The starting design was an antibody Fv directed at phosphoribosyl-AMP cyclohydrolase from Verminephrobacter eiseniae.

Target sequence: MDWLDDVKWDAQGLVPVIAQEQGTGDVLMLAWMNREALRQTAALGRAVYFSRSRGKLWFKGEDSGHAQTVHEIRLDCDRDVLLLRVTQQGHQPGIACHTGRHSCFFSRLGDGAWQAVDAVLKDPRAIYG

Starting design: VH: QVQLQESGPGLVKPSETLSLTCTVSGFSGELNFDHWVRQAPGKGLEWLGVIDQSGDTDYNTPFTSRLTISVDTSKNQFSLKLSSVTAADTAVYYCARSSFPLIEHWGQGTLVTVSS VL: EIVLTQSPDFQSVTPKEKVTITCRASQSVNKFLHWYQQKPDQSPKLLIKHASELMSGIPSRFSGSGSGTDFTLTINSLEAEDAATYYCQQNNQLPLTFGQGTKLEIK

Here is the predicted structure of the unmutated complex.
């Protein structure tokens, strides 16, 4: 059987993907892949996602330089979520989020509200222009 | 310790089909992508294409009409067919394997000469 | 297609000298740029991955740097065994491409 067929693609032919930083274990972002995105990620060793809003492959960092080197691809026990172990390129420490933060998971629930608790490491206008 | 070995005829007549097989031995345990790369005498490396274990291929643009790469997973082999060859196709042909994520394992190469 | 242009095409060098080889990409390849060494009559050998990461068993006199479009391979104290042709290669996107090569000879 084709290893791509072992993935439980949803009704739109997509699977959610967690990007986790190699070494630290930090969860950086959640994105989506179709079959071709996963195939190219494996073939190239770099994160290629599927942009639901644009309807096409998204080579992470293609415009910004904040690309992701992929060290490992894992499939969850229900075969419907992927995990990538990545090195975040473009800045040190890595910036995975379009807001200029290390992680897209920067809002913490506290005091009855979602509070931003992570610093902006680089002005997103300097990254995305 | 993955090992790759090219096999096939060293001489091919113009307009015919160049056909090579790569036999892979050793255990990787990893997802593999198998490549053909060639090098004309005195020239640089030219990537021809890649195949995965499911048989899906990507070919370098100049070769899309003439190149077929196929895999036989039961024999641990993959192959190259290049049709309508000319003298410009004379080269050393390498098979290679990328074991996630990089091309790290190369065959020794086999010279194929296109001549009458 | 991403074109990789190396400089110089050829260099004759004295042992113990520092050698610098450049690779320029026609568009950004981020850090998805690798260096191979090919000695005469041998298959290519991967030296450096992801612009700067030395492969296991490669002498520390080799180093790499760069990101985006401009990359450098440096040999800090050249040894006679380093006479070879060096290629950069990108896997930022398919098709994979190689630079045209830089041949180093020892004086």
């Amino acid at each position: 059987m084709d290893w791509l067929d072992d993935v439980k693609w949803d009704a739109q032919g997509l699977v959610p993907v967690i990007a986790q930083e190699q070494g630290t274990g930090d969860v950086l972002m959640l994105a989506w892949m179709n079959r071709e995105a996963l195939r190219q990620t494996a073939a190239l060793g770099r994160a290629v996602y599927f942009s639901r809003s644009r309807g096409k492959l998204w080579f992470k960092g293609e415009d910004s330089g904040h690309a992701q080197t992929v060290h490992e691809i894992r499939l969850d026990c229900d075969r419907d979520v992927l995990l990538l172990r990545v090195t975040q390129q473009g800045h040190q420490p890595g910036i995975a989020c379009h807001t200029g933060r290390h992680s897209c998971f920067f809002s913490r629930l506290g005091d009855g509200a979602w509070q931003a608790v992570d610093a902006v490491l680089k002005d997103p206008r300097a990254i995305y222009g | 310790q993955v090992q790759l070995q090219e096999s096939g005829p060293g001489l091919v007549k113009p307009s015919e089909t160049l056909s090579l097989t790569c036999t892979v031995s050793g255990f990787s345990g990893e997802l593999n992508f198998d490549h053909w790369v060639r090098q004309a005498p005195g020239k640089g490396l030219e990537w021809l294409g890649v195949i995965d274990q499911s048989g899906d291929t990507d070919y370098n643009t100049p070769f899309t009409s003439r190149l077929t790469i196929s895999v036989d997973t039961s024999k641990n082999q993959f192959s190259l067919k290049l049709s309508s060859v000319t003298a410009a196709d004379t080269a050393v042909y390498y098979c290679a394997r990328s074991s996630f994520p990089l091309i790290e394992h190369w065959g020794q190469g086999t010279l194929v000469t296109v001549s009458s | 297609e991403i074109v990789l242009t190396q400089s110089p095409d050829f260099q004759s060098v004295t042992p113990k000298e520092k050698v610098t080889i450049t690779c320029r990409a026609s568009q950004s390849v981020n850090k998805f740029l690798h260096w191979y060494q090919q000695k005469p009559d041998q298959s290519p050998k991967l030296l450096i991955k992801h612009a700067s990461e030395l492969m296991s068993g490669i002498p520390s006199r080799f180093s790499g740097s760069g990101s985006g479009t401009d990359f450098t391979l440096t040999i800090n104290s050249l040894e006679a065994e380093d006479a070879a042709t060096y290629y950069c290669q990108q896997n930022n996107q398919l098709p994979l491409t190689f630079g045209q090569g830089t041949k180093l000879e020892i004086k």

All structures and effects described here were computed, and none was confirmed by experiment. Numbering is sequential along each chain. Binder residues carry a VH or VL label, and unlabelled residues belong to the target.

The Fv sat around the end of a target helix, with VH F33 against A42 and A43, VL N91 and VL L94 at L44, and VH P101 on G45. VH F100 reached the strand from V70 to I73, while VL F32 lay on a patch that included R46 and T69. The second VH loop faced D2 and R39.

## Variant 1: VH F100L

VH F100 rested on A42 and on V70 through I73. With leucine there, predicted affinity for the target was maintained, and the starting design remained the baseline. Leucine kept A42, V70 and H71, and VL Q93 picked up F59. The ring's further reach to E72 and I73 appeared dispensable.

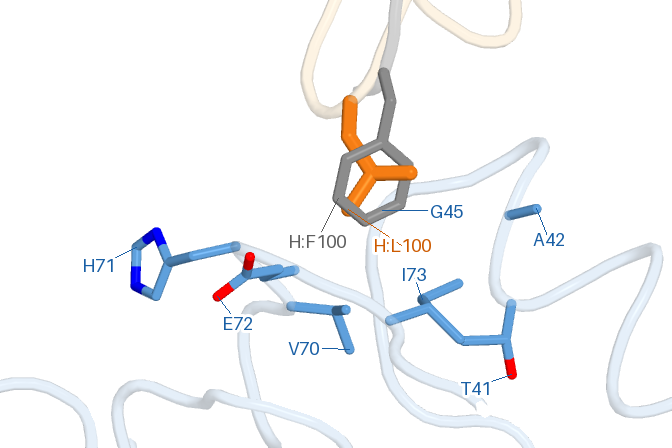
VH F100L near A42 and V70 to I73, with the old side chain gray, the new one orange and target residues blue. Each close-up shows one of several predicted models, with close polar atoms joined by dashes; some don't hold up in repeat predictions, and the text doesn't count them.

## Variant 2: VH F33L/VL N30L

VH F33 covered A42 and A43, and VL N30 touched A67. The variant's modelled binding underperformed the baseline. VH L33 retained only A43 and VL L30 merely grazed its surroundings, while VH L31 lost W3 and VH F100 lost E72. These scattered losses may have added up, but neither substitution could be singled out.

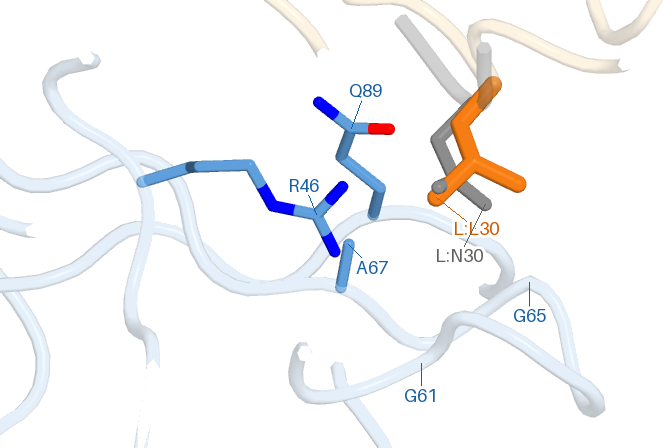
VL N30L among R46, G61, G65, A67 and Q89.

## Variant 3: VL F32E

VL F32 lay against R46, A67, Q68, T69 and Q89. The glutamate form was predicted to grip the target far less tightly. It could not be placed reliably, so its contacts were unknown. A charged group that is costly to bury was probably a poor replacement for the broad ring, even with R46 nearby.

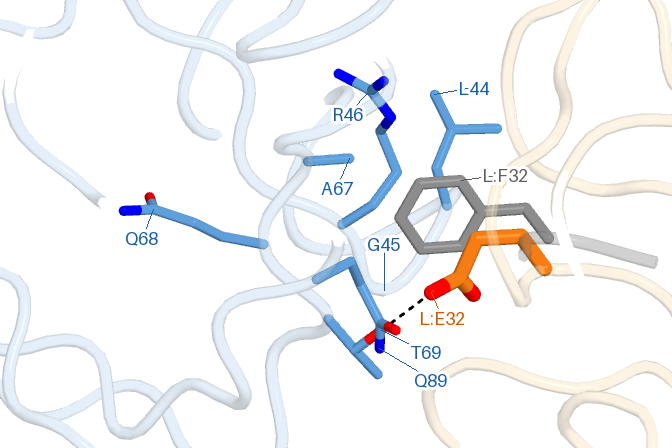
VL F32E with R46, A67, Q68, T69 and Q89.

## Variant 4: VH F100L/VL L94F

VH F100 spanned A42 and V70 through I73, and VL L94 touched L44. Computed affinity increased slightly, and this variant became the baseline. VH L100 held only A42, while VL F94 covered A43 as well as L44. Since VH F100L alone had been neutral, the gain plausibly came from the larger VL side chain covering more of the helix.

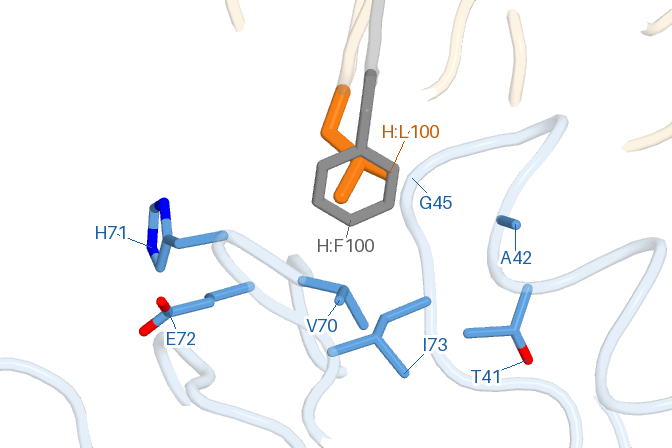
VH F100L beside A42, G45 and V70 to I73.

## Variant 5: VH L31F

VH L31 leaned on W3. With phenylalanine in its place, predicted binding paralleled the baseline, which was kept. The ring also met W3, and VH L100 reached I73. Pairing two aromatic side chains apparently offered nothing over the existing hydrophobic contact.

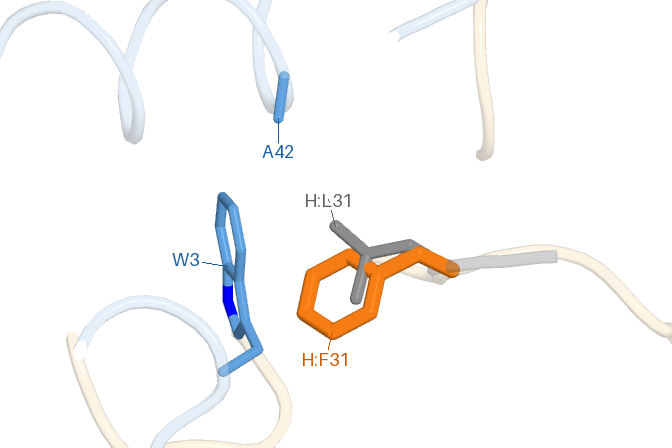
VH L31F next to W3 and A42.

## Variant 6: VH S99R/VL N92S

VH S99 had no consistent partner, whereas VL N92 hydrogen-bonded to R46 through both backbone and side chain. This form was expected to grip the target just as tightly and was not adopted. The arginine found no steady partner either, and serine preserved the R46 bonds, which likely explained the tie. Additions elsewhere, including a bond from VL N30 to the G61 backbone, brought no evident benefit.

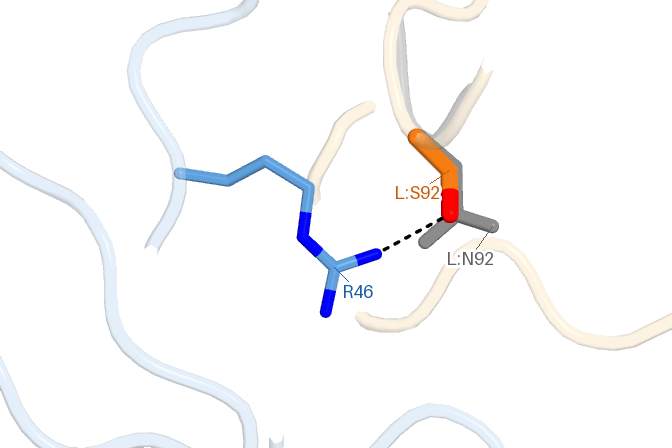
VL N92S facing R46.

## Variant 7: VH D58N/VH L100F

VH D58 formed a salt bridge with R39, and VH L100 touched A42. The variant's predicted affinity decreased. VH N58 offered R39 a neutral hydrogen bond, and VH F100 regained V70 through I73. Because phenylalanine and leucine had tied earlier, losing the charge at VH position 58 was the likelier cause, although VH D52 formed its own salt bridge with R39.

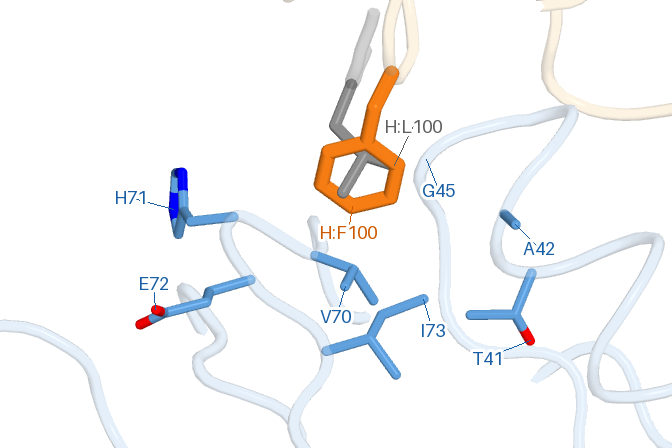
VH L100F with A42 and the strand from V70 to I73.

## Variant 8: VL N92S

VL N92, which hydrogen-bonded to R46, was here replaced on its own. Modelled binding was on a par with the baseline, so asparagine stayed. Serine made the same kinds of bond, VL N30 again reached the G61 backbone, and VH L100 added V70 and H71. A small hydroxyl seemed to serve R46 as well as an amide did.

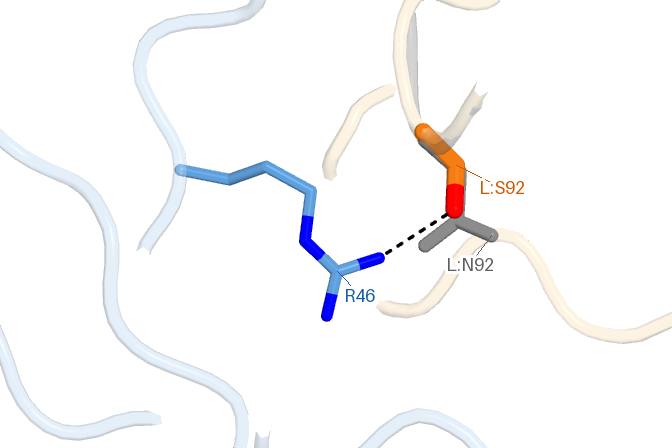
VL N92S alongside R46.

## Variant 9: VH S54K/VL Q93V/VL F94V

VH S54 touched and hydrogen-bonded to D2, VL Q93 brushed L44, and VL F94 covered A43 and L44. The resulting Fv was predicted to hold the target far less tightly. No dependable binding arrangement emerged, so contacts could not explain the drop. Valine may have been too short to cover the helix from VL position 94, but either other substitution could have contributed.

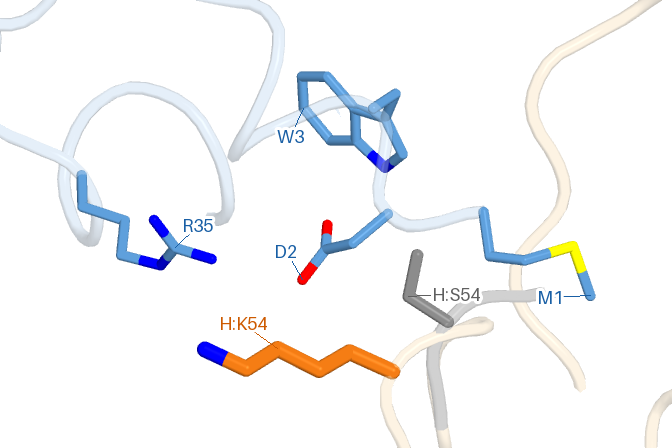
VH S54K near M1, D2, W3 and R35.

## Variant 10: VH L100N/VL F32S

VH L100 sat on A42, and VL F32 on R46, A67, T69 and Q89. Computed affinity fell sharply, and the complex was too uncertain to assign contacts. Both substitutions traded hydrophobic surface for polar groups. The result fitted the importance of the ring suggested by VL F32E, though the share due to VH L100N was unknown.

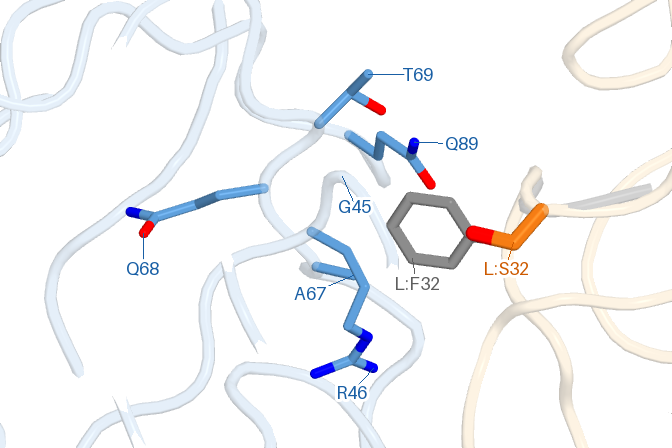
VL F32S amid R46, A67, T69 and Q89.

## Variant 11: VH S54G/VH D56N/VL N92S

VH S54 hydrogen-bonded to D2, VH D56 lay on R39 with its negative charge close to that of D2, and VL N92 bonded to R46. The variant's predicted binding outperformed the baseline, and all three substitutions were carried forward.

VH N56 now hydrogen-bonded to D2 while staying on R39, VH G54 only skimmed the target's N-terminus, and VL S92 kept R46. Elsewhere, VH D52 bonded to W3, VL N30 bonded to the G61 backbone, and VL F94 reached Q40. VL N92S alone had been neutral, which pointed to the VH pair. Asparagine probably turned a repulsion into an attraction, and glycine may have let the loop settle, but the two were not separated.

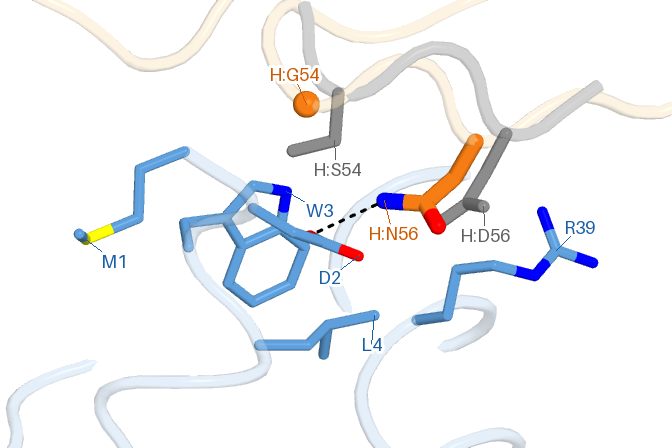
VH S54G/VH D56N with M1, D2, W3 and R39.

## Variant 12: VH N56K/VL N91F/VL S92Q

The original residues all made hydrogen bonds: VH N56 to D2, VL N91 to the L44 backbone and VL S92 to R46. This form was modelled as gripping the target less tightly. Glutamine kept the R46 bonds, but lysine lay on R39 without pairing with D2, and phenylalanine made only glancing contact. Losing the D2 and L44 bonds was a plausible cause, although bonds to W3 and G61 disappeared too.

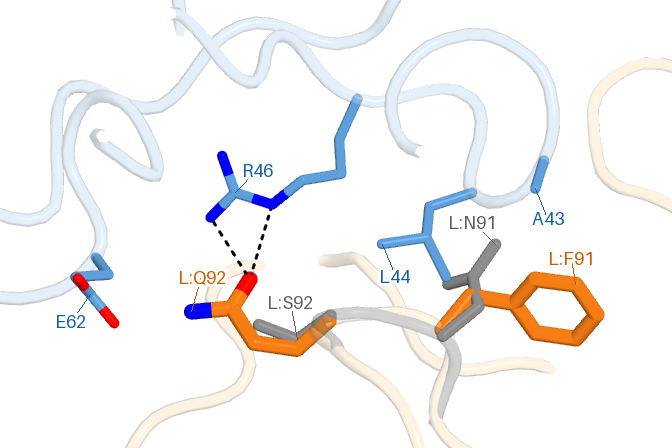
VL N91F/VL S92Q near A43, L44, R46 and E62.

## Variant 13: VH P101G

VH P101 rested against G45. With glycine there, predicted affinity rose slightly, and the variant became the baseline. The glycine backbone hydrogen-bonded to the backbone of A43, and VH L100 shifted from A42 to G45 and H71. Proline lacks an amide hydrogen and restricts the chain, so glycine likely supplied both a donor and the freedom to aim it at the helix end.

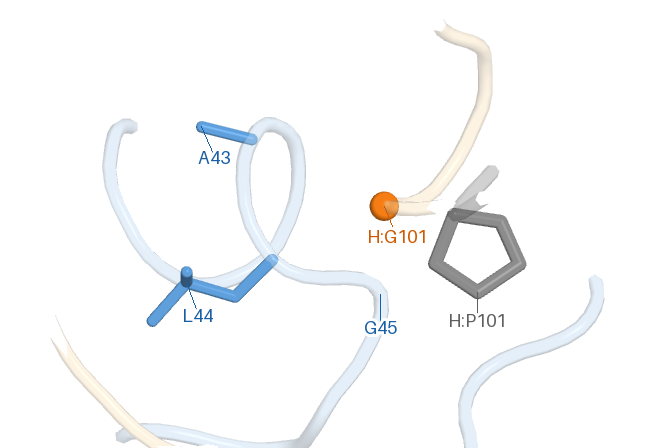
VH P101G beside A43, L44 and G45.

## Variant 14: VH L31Y/VH F33N

VH L31 touched W3, and VH F33 lay over A42 and A43. Computed binding matched the baseline, which stayed in place. Tyrosine met I73 instead and bonded to its backbone, asparagine kept only A43, and VH L100 regained A42. The new contacts may have offset those given up.

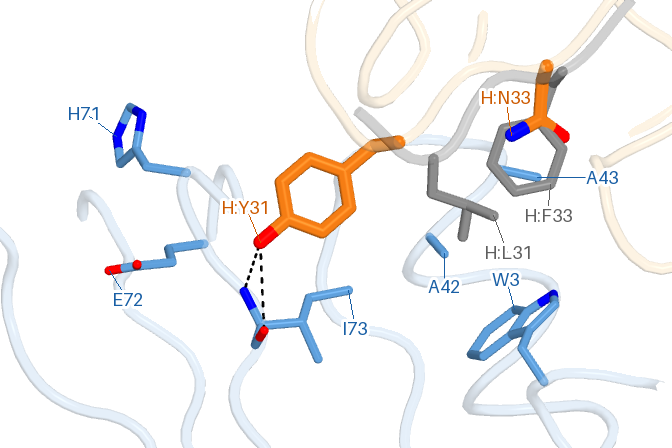
VH L31Y/VH F33N with W3, A42, A43 and I73.

## Variant 15: VH S99P/VL K31G

VH S99 made no lasting contact, while VL K31 lay against Q89 and bonded to it through its own backbone. This form was predicted to hold on just as tightly and was not carried forward. Proline likewise had no regular partner, and glycine kept the Q89 bond, suggesting that the backbone mattered more there than the lysine side chain.

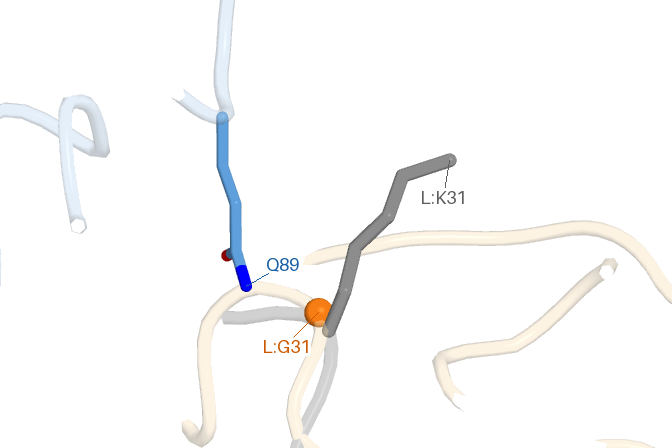
VL K31G next to Q89.

## Variant 16: VH L100M/VL Q93I

VH L100 contacted G45, V70 and H71, and VL Q93 lightly brushed L44 and F59. Expected affinity was maintained, leaving the baseline unchanged. Methionine extended to I73 and isoleucine settled on F59, but the bond between VH G101 and A43 was lost, possibly cancelling the extra packing.

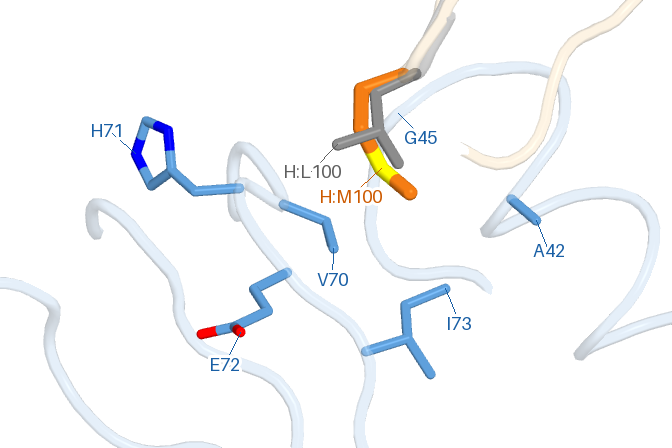
VH L100M against G45, V70, H71 and I73.

## Variant 17: VH L100F

VH L100, lying on G45, V70 and H71, was returned to phenylalanine. Predicted binding paralleled the baseline, and leucine was retained. The ring added E72 and I73, while VH L31 lost W3 and VH D52 came near the like-charged D2. As in variant 1, wider coverage of the strand gave no apparent net advantage.

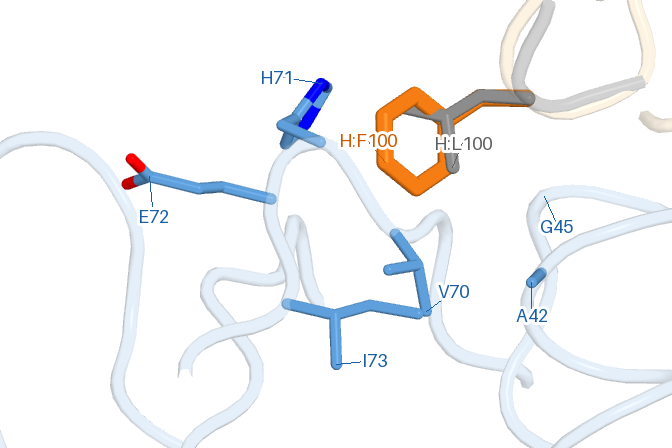
VH L100F alongside G45 and V70 to I73.

## Variant 18: VH Q53N/VL N30F

VH Q53 had no stable contact, and VL N30 touched A67 and bonded to the G61 backbone. The computed grip of this form was just as tight, and the baseline stood. VH N53 remained unengaged, while the ring spread over R46, G61, G65 and A67. That packing may have balanced the loss of the G61 bond and of the side-chain bond from VL S92 to R46.

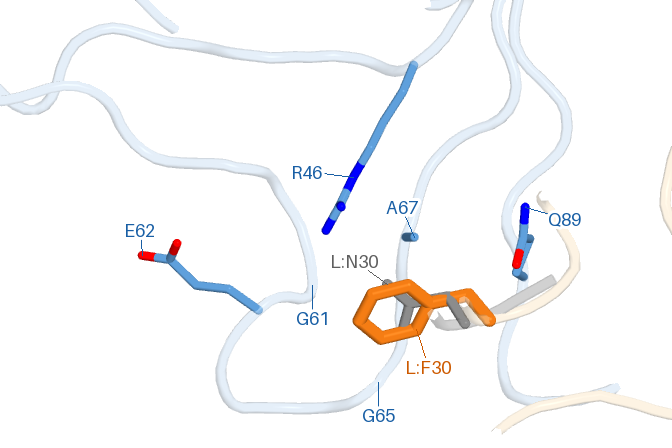
VL N30F among R46, G61, G65 and A67.

## The final design and what the target favored

The best design was variant 13, carrying VH S54G/D56N/F100L/P101G and VL N92S/L94F. Its predicted binding was far better than that of the starting design, and its interface was modelled with confidence.

Final design: VH: QVQLQESGPGLVKPSETLSLTCTVSGFSGELNFDHWVRQAPGKGLEWLGVIDQGGNTDYNTPFTSRLTISVDTSKNQFSLKLSSVTAADTAVYYCARSSLGLIEHWGQGTLVTVSS VL: EIVLTQSPDFQSVTPKEKVTITCRASQSVNKFLHWYQQKPDQSPKLLIKHASELMSGIPSRFSGSGSGTDFTLTINSLEAEDAATYYCQQNSQFPLTFGQGTKLEIK

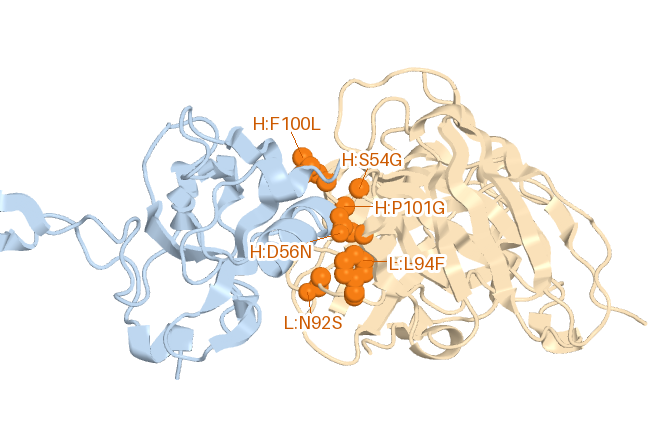
The final complex, with the target pale blue, the binder pale orange and side chains that differ from the start as orange spheres.

The predictions favored phenylalanine at VL position 32, against R46, A67, T69 and Q89, and probably at VL position 94, over Q40, A43 and L44. VH position 100 suited a hydrophobic side chain, with leucine, phenylalanine and methionine faring similarly.

Around that packing, they favored well-matched polar contacts. Glycine at VH position 101 bonded to the A43 backbone, and serine or asparagine at VL position 92 served R46. Combined substitutions also pointed, less directly, to neutral VH N56 with VH G54 near D2, acidic VH D58 opposite R39, and VL N91 at the L44 backbone. VH positions 31, 53 and 99 and VL position 31 accepted the replacements tried.

The clearest change to avoid was a charged or small polar residue in place of VL F32. Variants that shrank VL F94, neutralized VH D58, enlarged VL N91, put lysine at VH position 54 or 56, or paired VH F33L with VL N30L also lost predicted affinity, though none of those substitutions was tested alone.